Point swaps in a minibinder against ribonuclease VapC

The target was ribonuclease VapC, a member of the toxin family of VapBC toxin-antitoxin systems. The site was a largely helical surface, where a patch of leucines and other nonpolar residues lay among polar and acidic side chains.

Target sequence: MTIYYLDTSAALKLLIEEDESEPLAQWLNQTVSHSPDSAGDIALCSSFLLSTELHCAARRRRELDEEAVATLLSGVELVDVSREHLLNAAGDSAGLRSADAIHLTVALDIRSDALLTYDREMRIAARRRGLGVVAPA

Starting binder, 69 residues: MSEKEKKEFEILKRQIKPGLFLGFIWPKLIRSMSEEQLEELIKALEEKYGPGSETFKNYKENLLKIRKQ

Structure prediction before any mutation:
């Protein structure tokens, strides 16, 4: 099974139409929809931290629709954030913001094949840990 | 069609973020919708992105590919 971990920056591209939104959407539709021989071969995952981030952002940002947030999250496999994830993220010296450090920690813990991100700091940190990066453009 | 599926179709038609809703969220709905519902969805995509746009063409093609699976 190929696991793509969706971070906050990529999730926002799917919710707010921006420059990379169409290439990202096309890539996801082609990748997730095209593999009947590998049914369940591709998983789009994230952590429950993403749910908190998007719902909170939708209350602050008029361009985010709460219904669209719920819809996106219904298509993503969300994993629990554990105490161990939080402790490991706190020990990471990459200089990431706390939410980003938690996402990277969870992405590594579930053995993701790639991080789906448009955030430069996340791309750099992921590559240093040997995690692939996808940012269709 | 169940009440859940009817609600999902109306959300899909209204939201019109085709990449978000076509390939990985509602593949079962897209495969099972009637030809009339399919035409309604294609018309909504065309209305949002414009006839002849590359965006509309790409999303229509992906929608039809999902139906063949």
């Amino acid at each position: 099974m190929t696991i793509y971990y969706l971070d906050t920056s990529a999730a926002l591209k799917l919710l707010i139409e921006e420059d990379e939104s169409e290439p990202l959407a096309q890539w996801l539709n082609q990748t997730v929809s095209h593999s009947p021989d590998s049914a369940g071969d591709i998983a789009l995952c994230s952590s429950f931290l993403l749910s908190t981030e998007l719902h909170c952002a939708a209350r602050r940002r008029r361009e985010l629709d709460e219904e669209a947030v719920a819809t996106l999250l219904s298509g993503v496999e969300l994993v629990d954030v554990s105490r161990e994830h939080l402790l490991n993220a706190a020990g990471d010296s990459a200089g990431l913001r706390s939410a980003d450090a938690i996402h990277l920690t969870v992405a590594l813990d579930i053995r993701s094949d790639a991080l789906l991100t448009y955030d430069r700091e996340m791309r750099i940190a992921a590559r240093r840990r040997g995690l692939g990066v996808v940012a269709p453009a | 069609m169940s009440e859940k599926e009817k609600k999902e179709f109306e959300i899909l038609k209204r939201q019109i973020k085709p990449g978000l809703f076509l390939g990985f969220i509602w593949p079962k709905l897209i495969r099972s919708m009637s030809e009339e519902q399919l035409e309604e969805l294609i018309k909504a995509l065309e209305e949002k992105y414009g006839p002849g746009s590359e965006t509309f063409k790409n999303y229509k093609e992906n929608l039809l590919k999902i139906r063949k699976q």

Every structure and every outcome described here was computed, and none was measured.

In the starting model, Phe24 in the binder's second helix sat against target Leu28, Val32, Leu44, Leu72 and Gly75. Its neighbours Ile25 and Trp26 leaned on target Thr71, and the backbone of binder Gly23 hydrogen-bonded to target Asn29. Arg14 and Gln15 in the binder's first helix met the acidic region around target Asp65 and Glu67, while the third and fourth helices reached target Glu17 and Glu22. A script chose the swaps, and each mutant was compared with the parent sequence, meaning the best design up to that point.

1. Predicted affinity after N62G stood about level with that of the parent sequence. Asn62, in the binder's fourth helix, had rested against target Asn29, and glycine kept no consistent contact there. That packing apparently contributed little in the starting pose, and the swap was not kept.

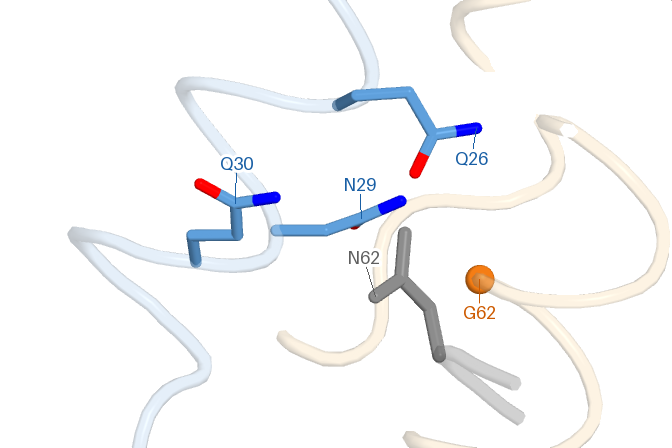
N62G beside target Gln26, Asn29 and Gln30, with the old side chain in gray, the new residue in orange and target residues in blue. Throughout, dashed lines are the polar contacts of just the one model drawn; the text counts only contacts that most of the models share.

2. Given Q69F, the model expected essentially unaltered binding. Gln69, the binder's last residue, only grazed target Ser33 and His34, and phenylalanine merely brushed target Ser35. An aromatic ring generally pays off when it is buried, and this chain end seemed to offer no such place. Glutamine stayed.

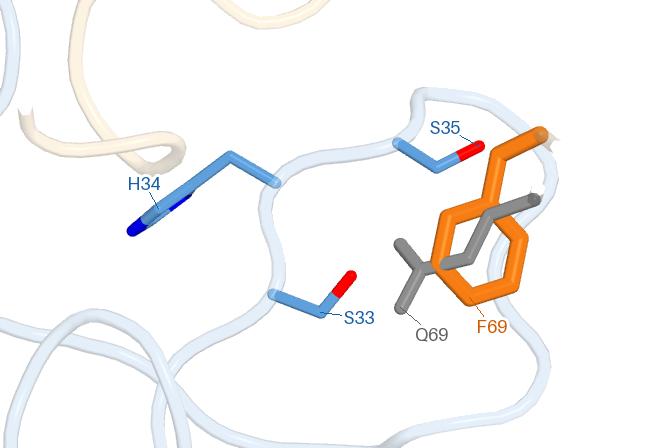
Q69F near target Ser33, His34 and Ser35.

3. In the N58R mutant, the binder's predicted hold on the target was weaker. Asn58, in the binder's fourth helix, had lightly touched target Glu22 and Gln26. An arginine might have paired with that glutamate, but the mutant could not be placed reliably on the target, so its contacts offered no explanation. The swap was dropped.

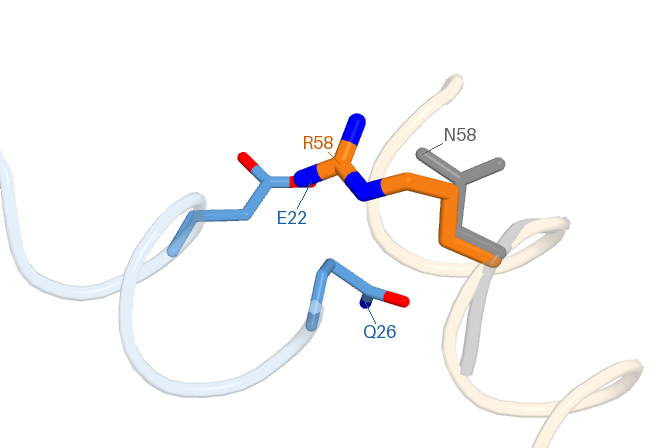
N58R laid onto the earlier design's pose, with target Glu22 and Gln26.

4. According to the structural model, Q15R decreased binding to the target. Gln15, in the binder's first helix, had hydrogen-bonded to target Asp65 and Glu67 and lain against Ala68. With arginine, no dependable pose emerged. Opposite charge alone was evidently insufficient, perhaps because the longer side chain could not reproduce the amide's geometry. Gln15 was retained.

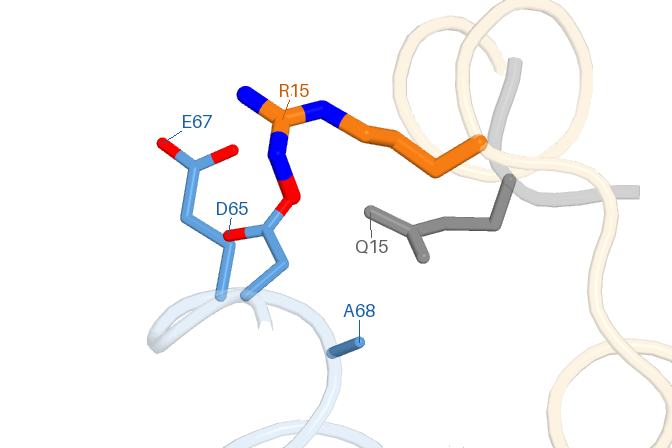
Q15R with target Asp65, Glu67 and Ala68.

5. For F24Q, the predicted outcome was a loss of affinity. Binder Phe24 had covered the nonpolar patch around target Leu28, Val32, Leu44 and Leu72, and the glutamine mutant had no well-defined placement. An amide is costly to strip of water without a hydrogen-bonding partner, which probably made it a poor match here. The parent sequence stood.

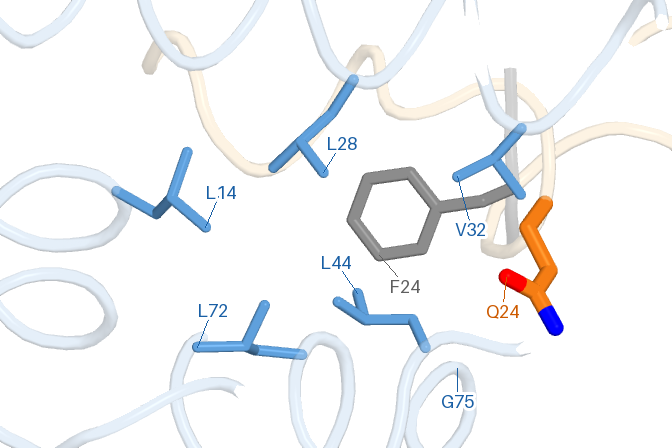
F24Q among target Leu14, Leu28, Val32, Leu44, Leu72 and Gly75.

6. With P18K, predicted binding improved greatly relative to the parent sequence. Pro18, in the binder's first helix, had made no lasting contact, and lysine only skimmed target Glu17 and Asp65, but the pose shifted. Binder Arg14 gained a salt bridge to target Asp65, and binder Leu20 settled onto target Leu14 and Leu15, while binder Gln15 gave up its hydrogen bonds and packing. Removing proline may have freed the backbone, and a positive charge may have suited the acidic surroundings; this swap could not separate the two. P18K was carried forward.

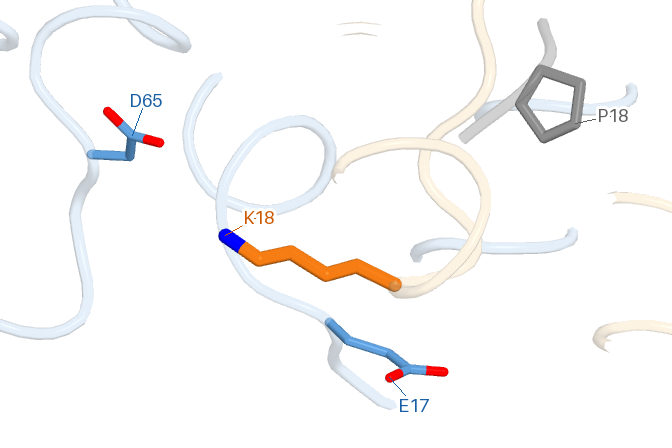
P18K with target Glu17 and Asp65, the old binder laid onto the new pose.

7. Modelled affinity after F21V fell far below that of the new parent sequence. Phe21, in the loop before the binder's second helix, had hydrogen-bonded to target Asn29 through its backbone, and the valine mutant could not be docked with confidence. Valine has the same backbone groups, so that bond alone did not explain the loss. The ring may have helped shape the loop, and it was retained.

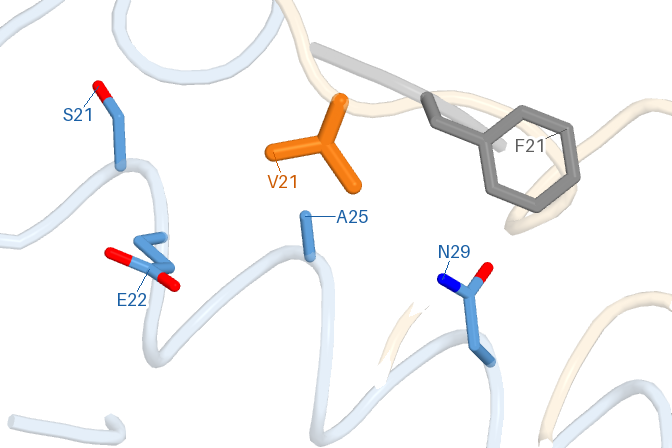
F21V near target Ser21, Glu22, Ala25 and Asn29.

8. Given F24L, the model expected diminished binding. Binder Phe24 had reached target Leu28, Val32 and Leu44, whereas leucine lay against target Asn29 and made a backbone hydrogen bond to it. Binder Gly23 lost its own bond to that residue, and binder Ile25 moved from target Thr71 and Leu72 to Val32. New packing by binder Ile11 and Leu20 did not compensate. The patch seemed to need the ring's size and shape as well as its hydrophobicity, and the swap was discarded.

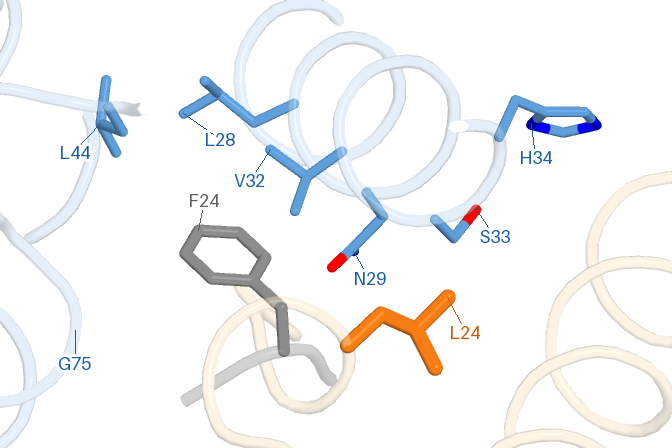
F24L with target Leu28, Asn29, Val32, Leu44 and their neighbours.

9. In the F21S mutant, the computed hold on the target was far weaker. Where binder Phe21 had made its backbone bond to target Asn29, serine left the whole pose uncertain. A small polar residue had now fared as poorly as a branched nonpolar one, strengthening the inference that the loop depended on a large aromatic side chain. Serine was not adopted.

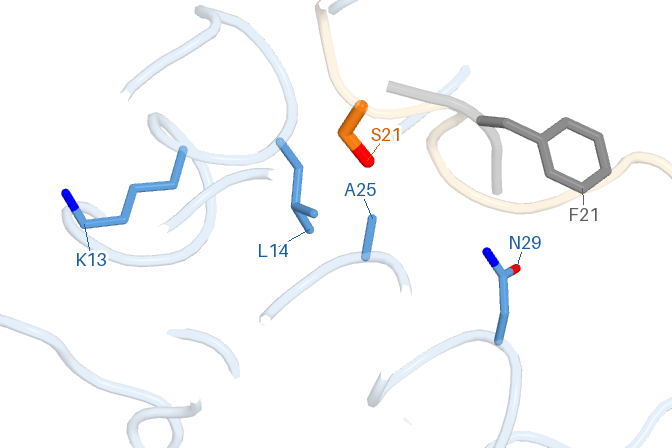
F21S laid onto the earlier design's pose, with target Lys13, Leu14, Ala25 and Asn29.

10. According to the model, L22I decreased binding. Leu22, in the same binder loop, had spanned target Leu14, Ala25 and Leu28, of which isoleucine kept only Leu14. Among other rearrangements, binder Lys48 switched its salt bridge from target Glu17 to Glu22, and binder Thr55 lost its hydrogen bond to target Glu22. Since the two side chains are isomers, branching closer to the backbone probably spoiled the fit. Leucine stayed.

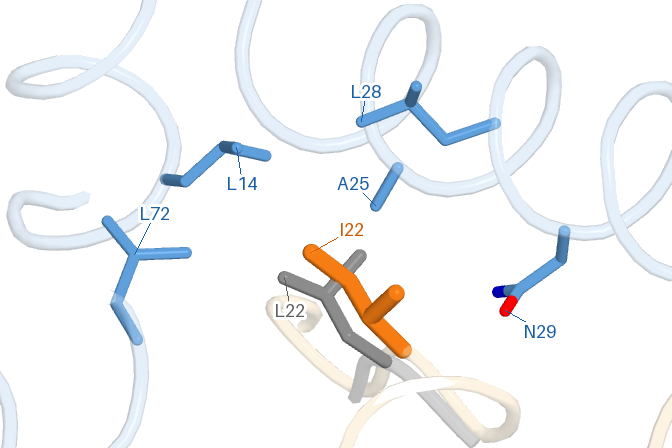
L22I among target Leu14, Ala25, Leu28, Asn29 and Leu72.

11. For I66V, the prediction was no real change in affinity. Ile66, in the binder's fourth helix, had touched target His34, and the shorter valine made no persistent contact. Binder Tyr59 gained a hydrogen bond to target Asn29, while binder Thr55, Asn62 and Gln69 lost theirs to the target. These changes were presumably minor or offsetting, and the parent sequence was kept.

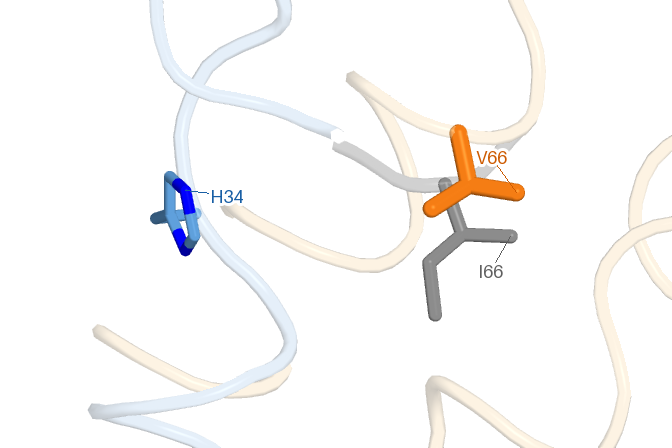
I66V beside target His34.

12. With Q69M, modelled binding remained much as in the parent sequence. In this pose binder Gln69 lay against target His34 and hydrogen-bonded to its backbone, and methionine did neither. An exposed hydrogen bond at a chain end competes with water, which may be why it was expendable. The swap was not taken up.

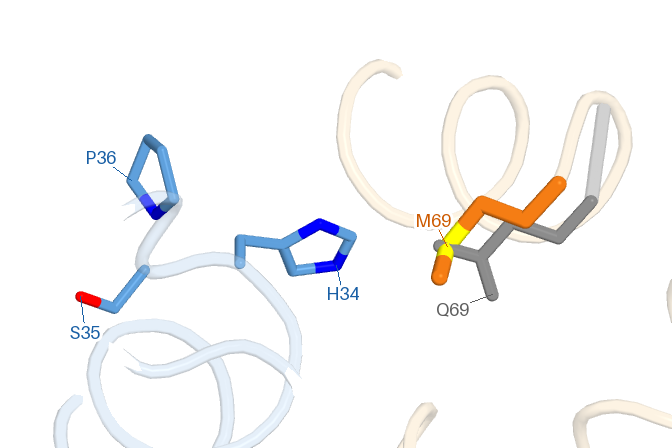
Q69M near target His34, Ser35 and Pro36.

13. Predicted affinity after I11E stood below that of the parent sequence. Ile11, in the binder's first helix, had leaned on target Glu67, and glutamate put a negative charge close to target Asp65. Binder Arg14 also lost its salt bridges to both of those residues. Repulsion from this acidic part of the target was the likely cause, and the mutant was set aside.

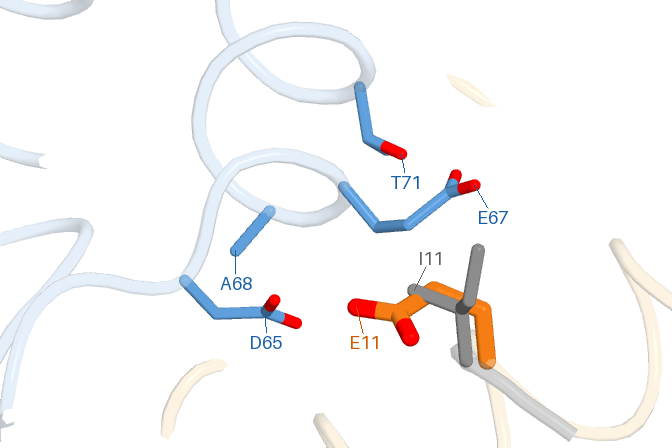
I11E with target Asp65, Glu67, Ala68 and Thr71.

14. Given K48W, the model expected greatly diminished binding. Lys48, in the binder's third helix, had formed a salt bridge with target Glu17, and the tryptophan mutant gave no trustworthy pose. The swap removed a complementary charge and added a bulky ring, and either could have done the damage. Lys48 remained.

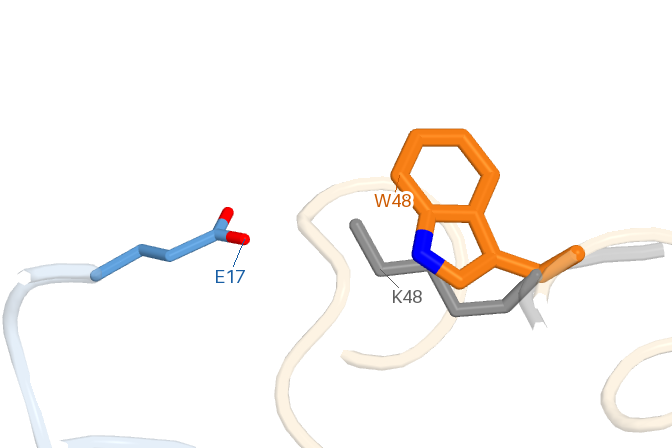
K48W beside target Glu17.

15. In the F24E mutant, the binder's predicted hold was far weaker. Glutamate replaced the ring that had covered target Leu28, Val32 and Leu44, and the model could no longer settle on a placement. Burying a carboxylate among hydrocarbon side chains is very costly, so the result fitted the earlier suggestion that this position needed a large nonpolar ring. Phenylalanine was kept.

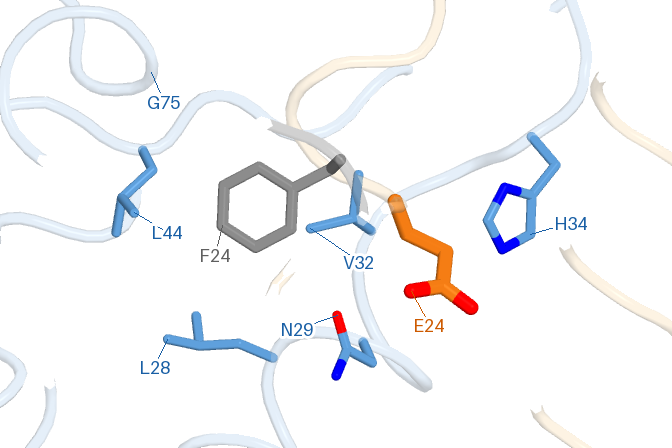
F24E among target Leu28, Asn29, Val32, His34, Leu44 and Gly75.

16. According to the structural model, I25Q sharply decreased binding. Ile25, in the binder's second helix, had nestled against target Thr71 and Leu72. Glutamine still touched both, hydrogen-bonded to their backbones and reached target Gly75, although binder Gln69 lost its bond to target His34. The contacts did not explain so large a loss. Possibly the new bonds failed to repay the cost of burying an amide in place of a hydrocarbon. The swap was rejected.

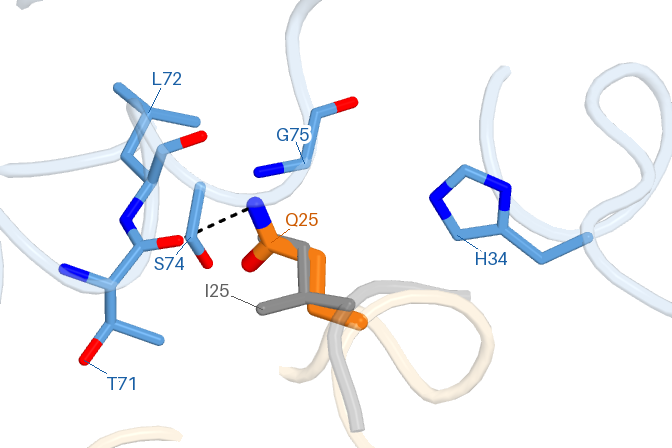
I25Q with target His34, Thr71, Leu72, Ser74 and Gly75.

17. For F21Y, the predicted outcome was a gain of affinity. Binder Tyr21 kept the backbone hydrogen bond that phenylalanine had made to target Asn29 and now also pressed against that residue. Unlike valine and serine, tyrosine preserved the aromatic ring, and its hydroxyl may have suited the polar surroundings. F21Y joined P18K in the parent sequence.

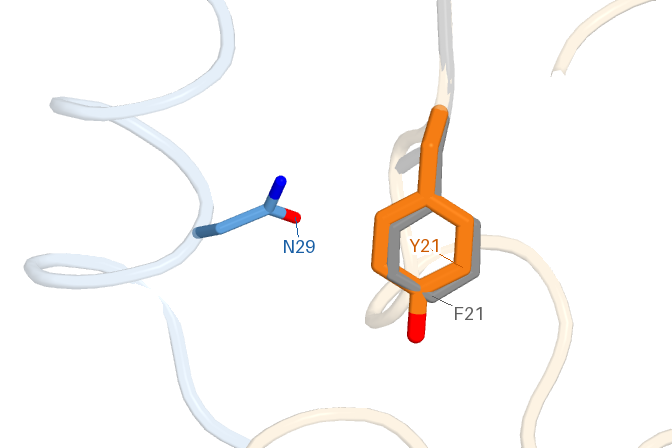
F21Y beside target Asn29.

18. With Q69M, now made in the parent sequence carrying Tyr21, computed binding was about unchanged. Methionine again gave up the glutamine's hydrogen bond to the backbone of target His34 and found no stable contact, and binder Phe24 also parted from that histidine. This supported the view that the binder's terminus mattered little, and Gln69 stayed.

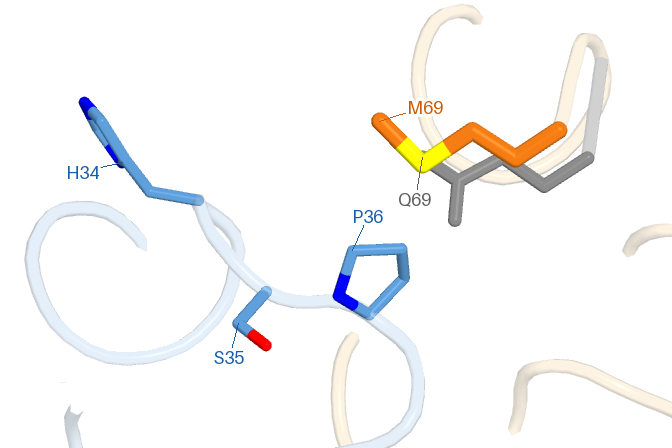
Q69M with target His34, Ser35 and Pro36.

19. Predicted affinity after I11K stood above that of the parent sequence. Binder Lys11 lay against target Glu67 as isoleucine had, without a salt bridge of its own. Nearby, binder Gln15 regained a hydrogen bond to target Glu67 and met target Ala68 and Thr71. In exchange, binder Arg14 lost its bridge to target Asp65, and binder Leu20 left target Leu15 and Ile16. With glutamate unfavourable and lysine favourable at this position, general attraction to the acidic surface was a reasonable inference. I11K was kept.

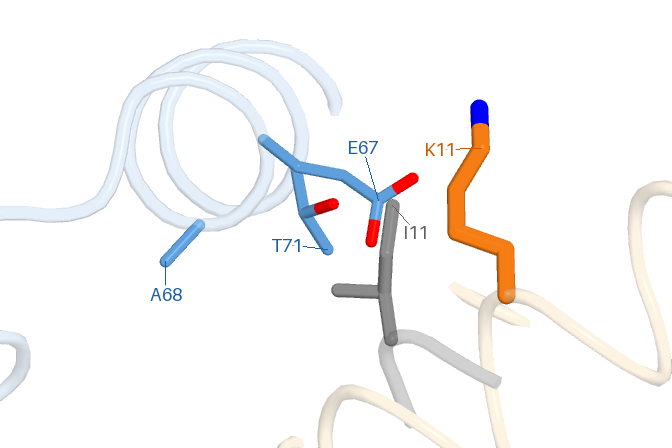
I11K with target Glu67, Ala68 and Thr71.

The best design overall was I11K+P18K+F21Y. It had a confidently modelled interface and was predicted to bind far better than the starting binder.

Final sequence: MSEKEKKEFEKLKRQIKKGLYLGFIWPKLIRSMSEEQLEELIKALEEKYGPGSETFKNYKENLLKIRKQ

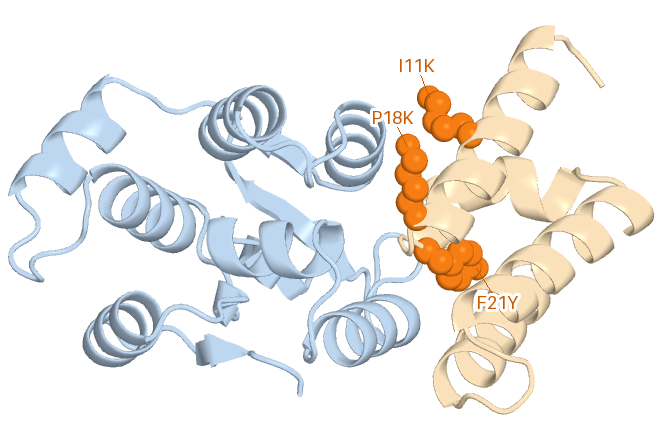
The whole final complex, with the target in pale blue, the binder in pale orange and the side chains that differ from the start as orange spheres.

Taken together, the predictions favoured a nonpolar centre of well-matched shape, built from the binder's second helix and the loop before it. They preferred phenylalanine at binder position 24, over target Leu28, Val32 and Leu44; leucine at 22, across target Leu14, Ala25 and Leu28; and isoleucine at 25, against target Thr71. Binder position 21 did best with an aromatic ring, tyrosine above phenylalanine, and its backbone joined that of Gly23 in hydrogen-bonding to target Asn29.

Around that centre, the predictions favoured positive charge at particular places. In the final model, binder Lys11 and Arg14 met target Glu67, binder Lys18 (in place of proline) formed a salt bridge with target Asp65, and binder Lys48 paired with target Glu17. Charge did not help everywhere, since the neutral amides of binder Gln15 and Asn58 were preferred to arginine. The changes to avoid, by these predictions, were polar residues at binder positions 24 and 25, nonpolar substitutes of a different shape at 22 and 24, small side chains at 21, an acid at 11 and a bulky neutral ring at 48. The swaps tried at binder positions 62, 66 and 69 made little difference to predicted binding.